The surface that this antibody Fv covers is mostly β-strand, bordered by loops, and it mixes exposed aromatic and aliphatic side chains with charges of both signs. It belongs to a DUF3224 domain-containing protein from Saccharothrix. Every structure and binding outcome described here is computed, and none is measured.

Target sequence: MGTQAKSDFEILTWDQDALPGADGGVMATRTTSRHRLSGDIEGEAVAELLMAHAGETYAGIMGMFRVTGSIAGRSGTFVLRNNAVFESGAVRGEVSVVPGSATGELAGLSGDGEYRSEGTRAGVITLDYDLG

Starting Fv, numbered sequentially along each chain: VH: EVQLQESGPSLVKPSQTLSLTCSVTGDFISLLEWSWIRKFPGNKLEYMGYISSGGSTLYHPSLKSRISITRDTSKNQYYLQLNSVTTEDTATYYCARNFLDYWGQGTSVTVSS VL: DIVLTQSPATLSVTPGDSVSLSCRASQSVEDLLHWYQQKSHESPRLLIKYATELMSGIPSRFSGSGSGTDFTLSINSVETEDFGMYFCQQGYSEFFTFGGGTKLEIK

A model of the two together, with the target as the first chain:
């Protein structure tokens, strides 16, 4: 039986660079971003993202979140694989725990989740997880 | 390279609306958030608010009843409107990219009768 | 709002001197404290982000330190081009705030 963790996130930083060869075609960027997590997951996540911008209203987003903190009071670190879409001001993402990435009291963590933001610095993430 | 340039009137009468334009080159305004900041006489800086990549806005509570930040992505421009100005709104106004990593040169605005 | 207090208000120095500028926050801002330089009639220029990270193109004589509530910008061997205003800015809360500035001027 999995358990659901729900947290708010806040984008604290956004360090974005254009990728080489973006001129004249689909614009691609690399972003490092720090996020504060509050709720069932407490701590900080560092996002490493690659984005392909299809015009002004759509981007495909892939990358990872490296999380340091706790889930329901159990401390450790873990990595989430991220696959997301920016469309018309909204972000919707799907995440999964990278197998074997969890440390500390979170060792053995598995799970899948999703997040959303409505074009602000704030959003919500949910993770359905198990501590095997 | 990214360049931001503010434009608009240098003199506005009390009770009028201050309207400023930020023109951006070297980046797409639809992909990041964009801010307005002002510097008062005496070097006090005030963060006014931003418009997000999705077009949502955040305004400092002290300005929320009077401020509007909008954009036109086809012109790669974003705008500040500040209603019902007083002499206390006299300042240099700056536009800035993202989390304030690039700033425009600033435009001086005086509010006077 | 988070209040940032910069001290001293003015530093008068001779080129070649080393100086430290202080920024104190009214509450912890973790490492989300940034330093800007503004010369007369110019836009602010980001020098250091995240308390310690020197921006590309900024001379290595600049460095930053601190976390939480107390932060320092150091300039080792001030050069004539360094004179101007220095501001700290916190990015911890959604409403960014700035310090009152330190003026670095020639003695």
């Amino acid at each position: 039986m999995g358990t659901q963790a729900k947290s708010d996130f806040e984008i604290l930083t956004w360090d974005q660079d254009a990728l080489p060869g973006a001129d004249g075609g689909v614009m691609a960027t690399r972003t490092t971003s720090r996020h504060r997590l509050s709720g069932d997951i407490e701590g900080e996540a560092v996002a490493e993202l690659l984005m392909a911008h299809a015009g002004e209203t759509y981007a495909g987003i892939m990358g990872m979140f490296r999380v340091t903190g706790s889930i329901a009071g159990r401390s450790g670190t873990f990595v989430l694989r991220n696959n997301a879409v920016f469309e018309s001001g909204a972000v919707r993402g799907e995440v999964s725990v990278v197998p074997g990435s969890a440390t500390g009291e979170l060792a053995g963590l598995s799970g899948d989740g999703e997040y959303r933001s409505e074009g602000t610095r704030a959003g919500v993430i949910t993770l359905d997880y198990d501590l095997g | 390279e990214v360049q931001l340039q503010e434009s608009g009137p240098s003199l506005v009468k009390p009770s009028q609306t201050l309207s400023l334009t930020c023109s951006v080159t070297g980046d797409f305004i639809s992909l990041l958030e964009w801010s307005w900041i002002r510097k008062f006489p005496g070097n006090k800086l005030e963060y006014m608010g931003y418009i997000s990549s999705g077009g949502s806005t955040l305004y400092h509570p002290s300005l929320k009843s009077r401020i509007s930040i909008t954009r036109d992505t086809s012109k790669n421009q974003y705008y500040l409107q500040l209603n019902s100005v007083t002499t206390e709104d006299t300042a240099t106004y700056y536009c800035a990219r993202n989390f304030l990593d690039y700033w425009g040169q600033g435009t001086s605005v005086t509010v006077s009768s | 709002d988070i209040v940032l207090t910069q001290s001293p208000a003015t530093l008068s120095v001779t080129p070649g001197d080393s100086v430290s500028l202080s920024c104190r926050a009214s509450q912890s801002v973790e490492d989300l404290l940034h330093w800007y330089q503004q010369k007369s009639h110019e836009s602010p220029r980001l020098l250091i982000k995240y308390a310690t990270e020197l921006m590309s193109g900024i001379p290595s004589r600049f460095s930053g330190s601190g976390s939480g509530t107390d932060f320092t910008l150091s300039i080792n061997s001030v050069e004539t081009e360094d004179f101007g205003m220095y501001f700290c800015q916190q990015g911890y809360s959604e409403f960014f705030t700035f310090g009152g500035g330190t003026k670095l001027e020639i003695k």

At the outset, heavy-chain CDR-H1 lies against the target's Met27, His53 and Glu56, CDR-H2 meets Phe86, Gly119 and Arg121, and CDR-H3 covers the strand from Leu12 to Trp14. The light chain forms salt bridges with the target's Asp15 and Arg34. Each variant is compared with the parent, the best design up to that point.

Heavy-chain S30Y, in CDR-H1, is predicted to be damaging. The serine rests against the target's Glu56, while the tyrosine also reaches Thr57 and Phe86 and hydrogen-bonds to the backbone of Gly55. These added contacts do not explain the loss, and the parent keeps its serine.

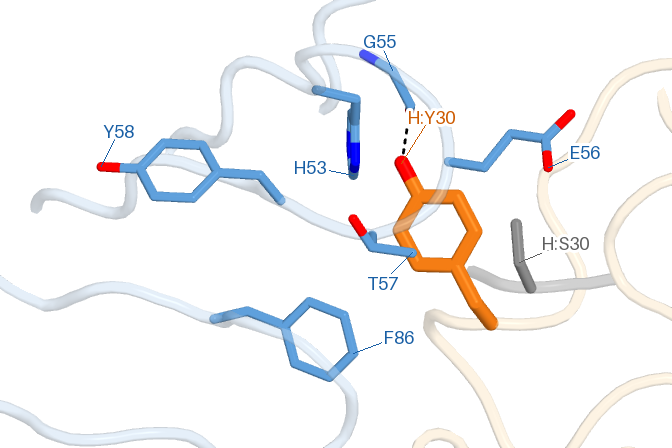
Heavy-chain S30Y beside the target's Gly55, Glu56, Thr57 and Phe86, with the old side chain gray, the new one orange and target residues blue. The close-ups each come from a single predicted structure, whose polar contacts are dashed; the text counts only contacts that most of the models share.

At the next position, heavy-chain L31F is expected to give a stronger binder. Leucine packs only against the target's His53, whereas phenylalanine extends over Glu56, Thr57, Tyr58, Ala59 and Phe86 as well. A broad, flat ring probably fills this partly aromatic patch better than a branched chain can. Heavy-chain Ser30 also shifts its packing from the target's Glu56 to Thr57. This variant becomes the parent.

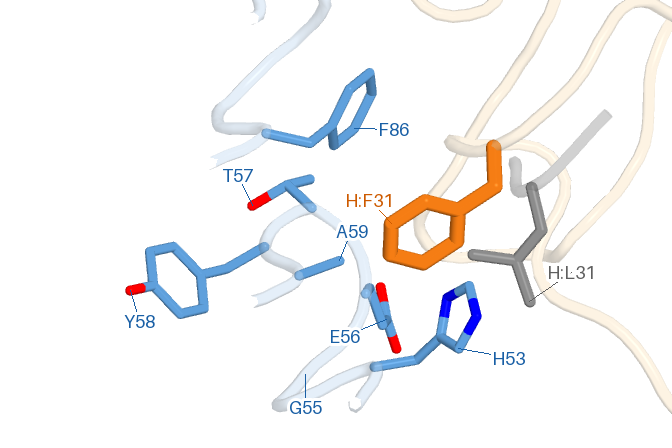
Heavy-chain L31F with the target's His53, Phe86 and the stretch from Gly55 to Ala59.

Predicted binding is weaker with light-chain D31Q, in CDR-L1. Aspartate forms a salt bridge with the target's Arg34, which the neutral glutamine only grazes. Heavy-chain Asn98 also loses its hydrogen bond to the backbone of the target's Trp14. A little new packing elsewhere apparently cannot replace these polar interactions, and the aspartate stays.

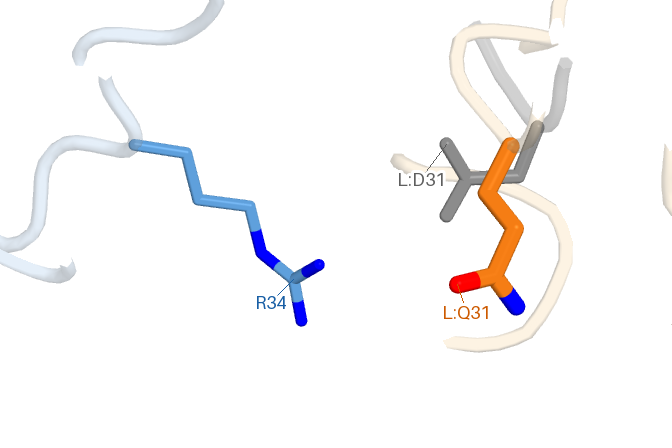
Light-chain D31Q next to the target's Arg34.

The calculation favors heavy-chain S53P, in CDR-H2. Proline keeps the serine's contact with the target's Phe86 and adds one with Gly119, while neighboring heavy-chain Gly54 gains a backbone-to-backbone hydrogen bond to Gly119. Because proline restricts the backbone, it may hold the turn in a shape that suits this target loop. The swap is carried forward.

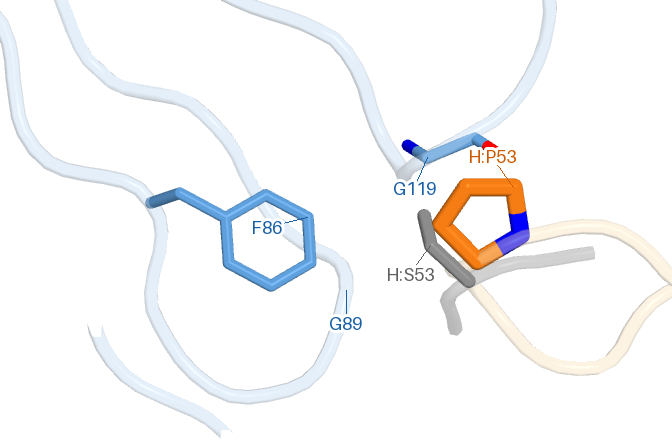
Heavy-chain S53P among the target's Phe86, Gly89 and Gly119.

Heavy-chain F28H is predicted to be tolerated, with essentially no change in binding. The CDR-H1 phenylalanine lies on the target's Met27 and Glu56, and the smaller, more polar histidine retains only Glu56. The methionine contact therefore seems to contribute little. With nothing gained, the parent is unchanged.

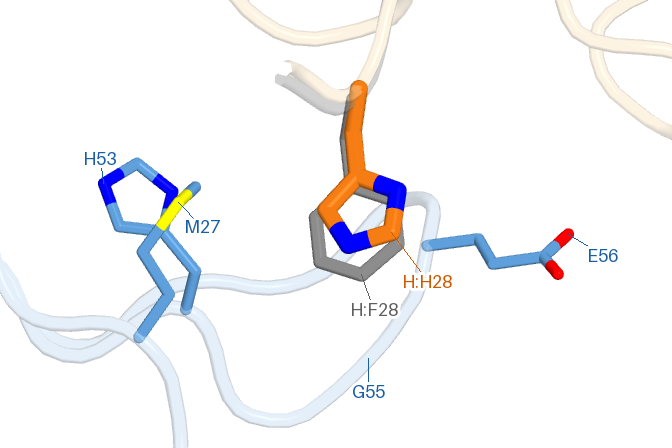
Heavy-chain F28H near the target's Met27, His53, Gly55 and Glu56.

Heavy-chain P53L is predicted to diminish binding sharply. Leucine still packs against the target's Phe86 and Gly119, and even makes a backbone hydrogen bond to the latter, so its own contacts do not account for the drop. In CDR-H1, however, Ser30 leaves the target's Thr57 and Leu32 leaves Trp14. Proline's advantage over both serine and leucine plausibly lies in its compact, constrained shape, and it is retained.

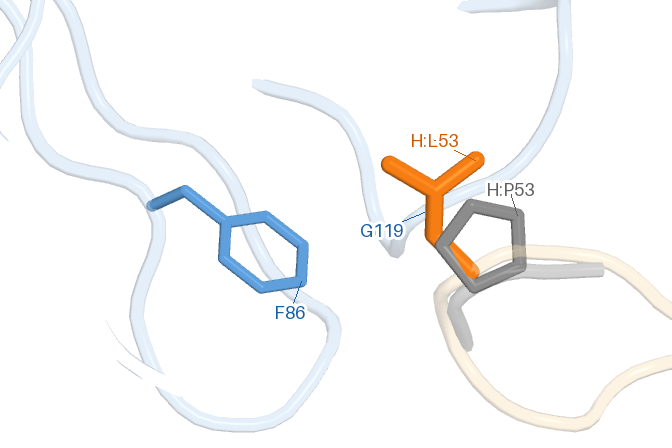
Heavy-chain P53L with the target's Phe86 and Gly119.

The reversion heavy-chain F31L is expected to make a weaker binder. The ring's broad contact shrinks to a light touch on the target's His53 and Glu56, and heavy-chain Pro53 loses its packing on Gly119. The light chain picks up contacts with the target's Arg34 and Arg36, but these do not appear to compensate. Phenylalanine remains.

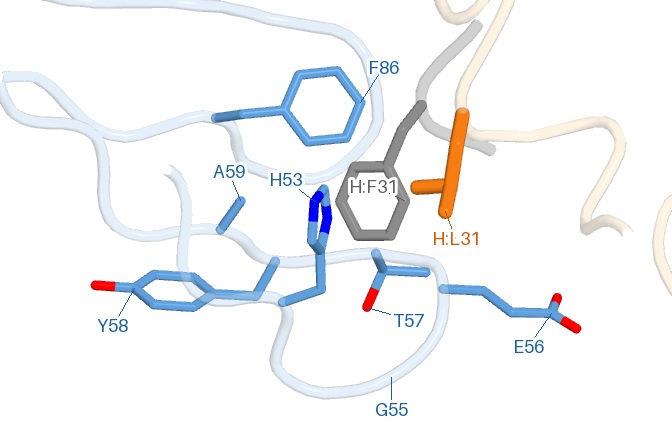
Heavy-chain F31L against the target's His53, Glu56, Thr57, Tyr58, Ala59 and Phe86.

The double swap heavy-chain L58Y/F99R is predicted to be advantageous. Position 58, in CDR-H2, has no lasting target contact as either residue. In CDR-H3, Phe99 packs on the target's Leu12, Thr13, Trp14 and Arg121, whereas Arg99 hydrogen-bonds to the backbone of Ile11 and Leu12 and still lies against Arg121, despite their like charges. Heavy-chain Tyr50 gains a hydrogen bond to Arg121, although heavy-chain Leu32 and Asn98 lose packing on Trp14. Arginine is well suited to donating hydrogen bonds to exposed backbone carbonyls, but neither swap is tested alone, so the credit belongs to the pair. Both enter the parent.

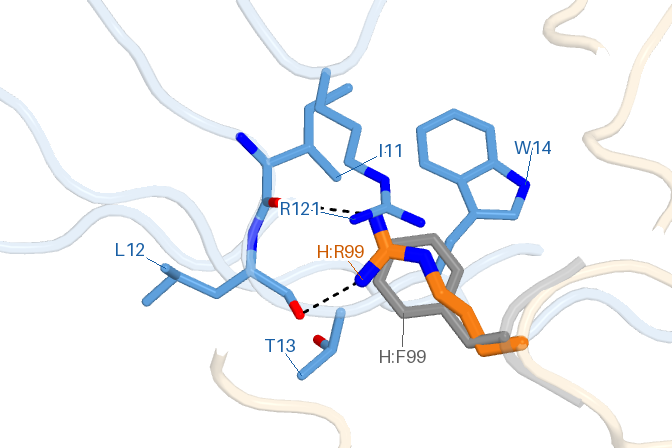
Heavy-chain F99R with the target's Ile11, Leu12, Thr13, Trp14 and Arg121.

Predicted binding is about the same with heavy-chain G26S/S56T. Position 26, in CDR-H1, skims the target's Met27 as either glycine or serine. In CDR-H2, Ser56 brushes the target's Thr120, and threonine makes no persistent contact. Both sites are at the fringe of the interface, and neither swap is kept.

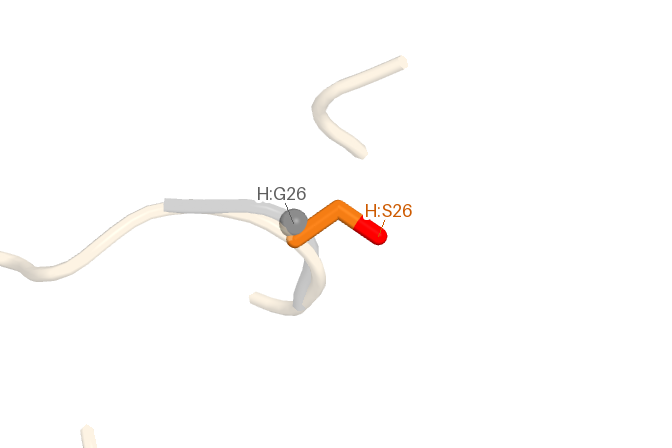
Heavy-chain G26S, with no target residue near enough to be drawn.

Heavy-chain L32S, in CDR-H1, is disfavored by the calculation. Leucine only grazes the target's Trp14 and Gln16, and serine keeps just the touch on Gln16. Other contacts go too: heavy-chain Phe28 leaves the target's Met27 and His53, and heavy-chain Tyr50 loses its hydrogen bond to Arg121. The leucine, which stays, may matter chiefly as a support for the binding loops.

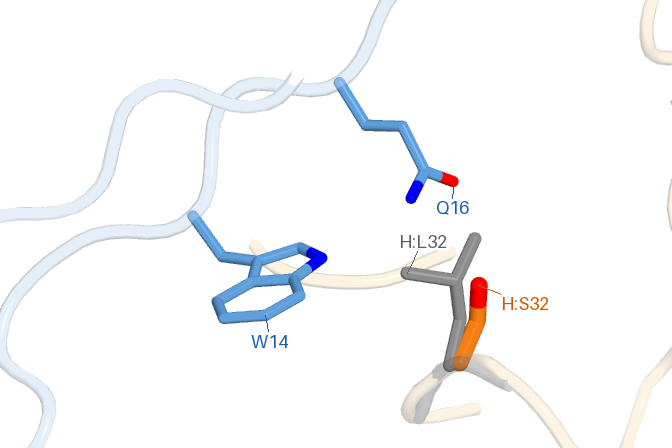
Heavy-chain L32S beside the target's Trp14 and Gln16.

In the current parent, heavy-chain F31L is again predicted to be damaging. This time leucine packs on the target's His53 and Phe86, but it misses the stretch from Glu56 to Ala59. Heavy-chain Tyr50 and Ser52 also lose their hydrogen bonds to the target's Arg121 and Gly119, respectively. The preference for the ring thus holds in each background tried, and Phe31 is kept.

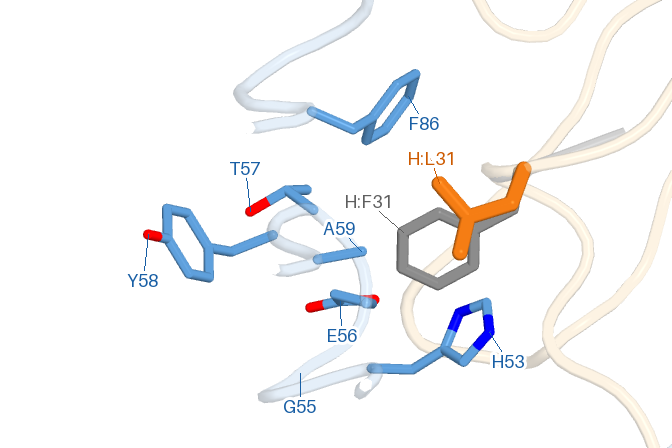
Heavy-chain F31L with the target's His53, Phe86 and residues Gly55 through Ala59.

Heavy-chain S30E is expected to yield a weaker binder. By now the serine hydrogen-bonds to the backbone of the target's Glu56 and packs on Thr57, while glutamate makes only glancing contact with these and Phe86. Its carboxylate cannot donate a hydrogen bond as a hydroxyl does. Taken with the tyrosine result, this suggests a site suited to a small side chain, and serine remains.

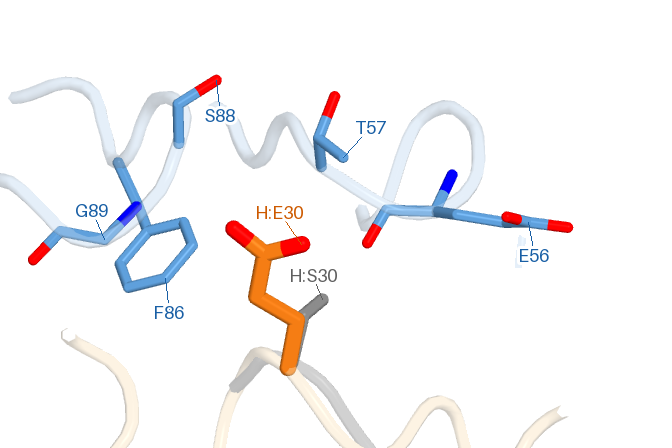
Heavy-chain S30E near the target's Glu56, Thr57 and Phe86.

With heavy-chain R97T, in CDR-H3, predicted binding is much weaker. Arginine reaches the backbone of the target's Gln16 and hydrogen-bonds to it, whereas the short threonine has no stable contact. The whole Fv shifts on the target, and heavy-chain Phe28 and Phe31 lose Glu56 while Ser30 loses Thr57. The arginine appears to help fix the binding orientation, and it is preserved.

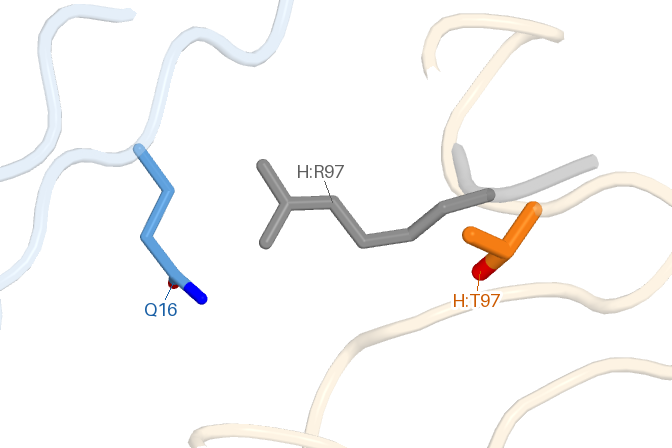
Heavy-chain R97T with the target's Gln16.

Heavy-chain S56G is predicted to be neutral. Removing the side chain costs only a faint contact with the target's Thr120, consistent with a peripheral site. The parent stands.

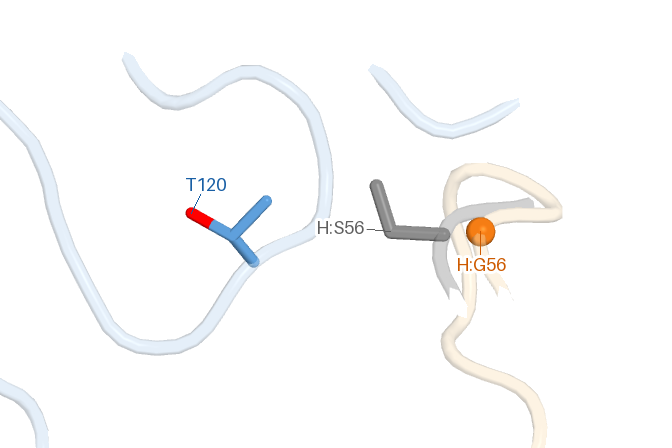
Heavy-chain S56G next to the target's Thr120.

The calculation strongly disfavors heavy-chain N98F, in CDR-H3. Asparagine hydrogen-bonds to the backbone of the target's Trp14, while phenylalanine gives up that bond and packs on Arg121. Heavy-chain Glu33 loses its salt bridge to that arginine, and Pro53 and Gly54 lose their hold on the target's Gly119. The bulky ring probably disturbs the network around Arg121 in addition to removing a polar anchor. Asparagine stays.

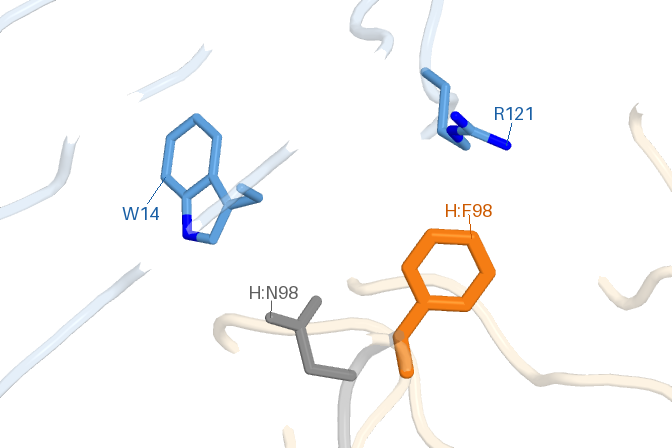
Heavy-chain N98F with the target's Trp14 and Arg121.

The best design overall carries heavy-chain L31F/S53P/L58Y/F99R and the original light chain. It is predicted to bind far more strongly than the starting Fv, and its interface is modelled with confidence.

Final Fv: VH: EVQLQESGPSLVKPSQTLSLTCSVTGDFISFLEWSWIRKFPGNKLEYMGYISPGGSTYYHPSLKSRISITRDTSKNQYYLQLNSVTTEDTATYYCARNRLDYWGQGTSVTVSS VL: DIVLTQSPATLSVTPGDSVSLSCRASQSVEDLLHWYQQKSHESPRLLIKYATELMSGIPSRFSGSGSGTDFTLSINSVETEDFGMYFCQQGYSEFFTFGGGTKLEIK

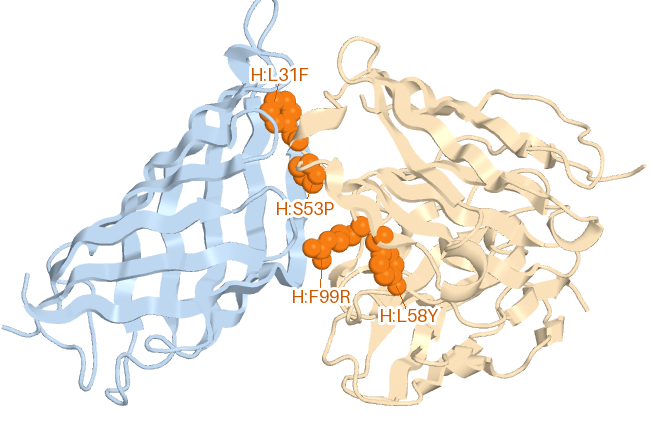
The final complex, with the target pale blue, the Fv pale orange and side chains that differ from the start as orange spheres.

On this target, the predictions favor an aromatic ring at heavy-chain position 31, covering the patch from His53 to Phe86, with a small serine at 30, a supporting leucine at 32 and proline at 53. They favor hydrogen bonds from heavy-chain Arg97 and Asn98 to the target's backbone at Gln16 and Trp14. Heavy-chain Arg99 extends this pattern to Ile11 and Leu12, though its benefit is seen only together with heavy-chain Tyr58. Complementary charges complete the modelled interface: light-chain Asp31 meets the target's Arg34, and, though never varied, heavy-chain Glu33 meets Arg121, light-chain Glu30 meets Arg36 and light-chain Lys49 meets Asp15.

Heavy-chain positions 26, 28 and 56 tolerate the modest swaps tried. The predictions argue against larger side chains at heavy-chain 30, 53 and 98, against smaller ones at heavy-chain 31, 32 and 97, and against removing the charge at light-chain 31.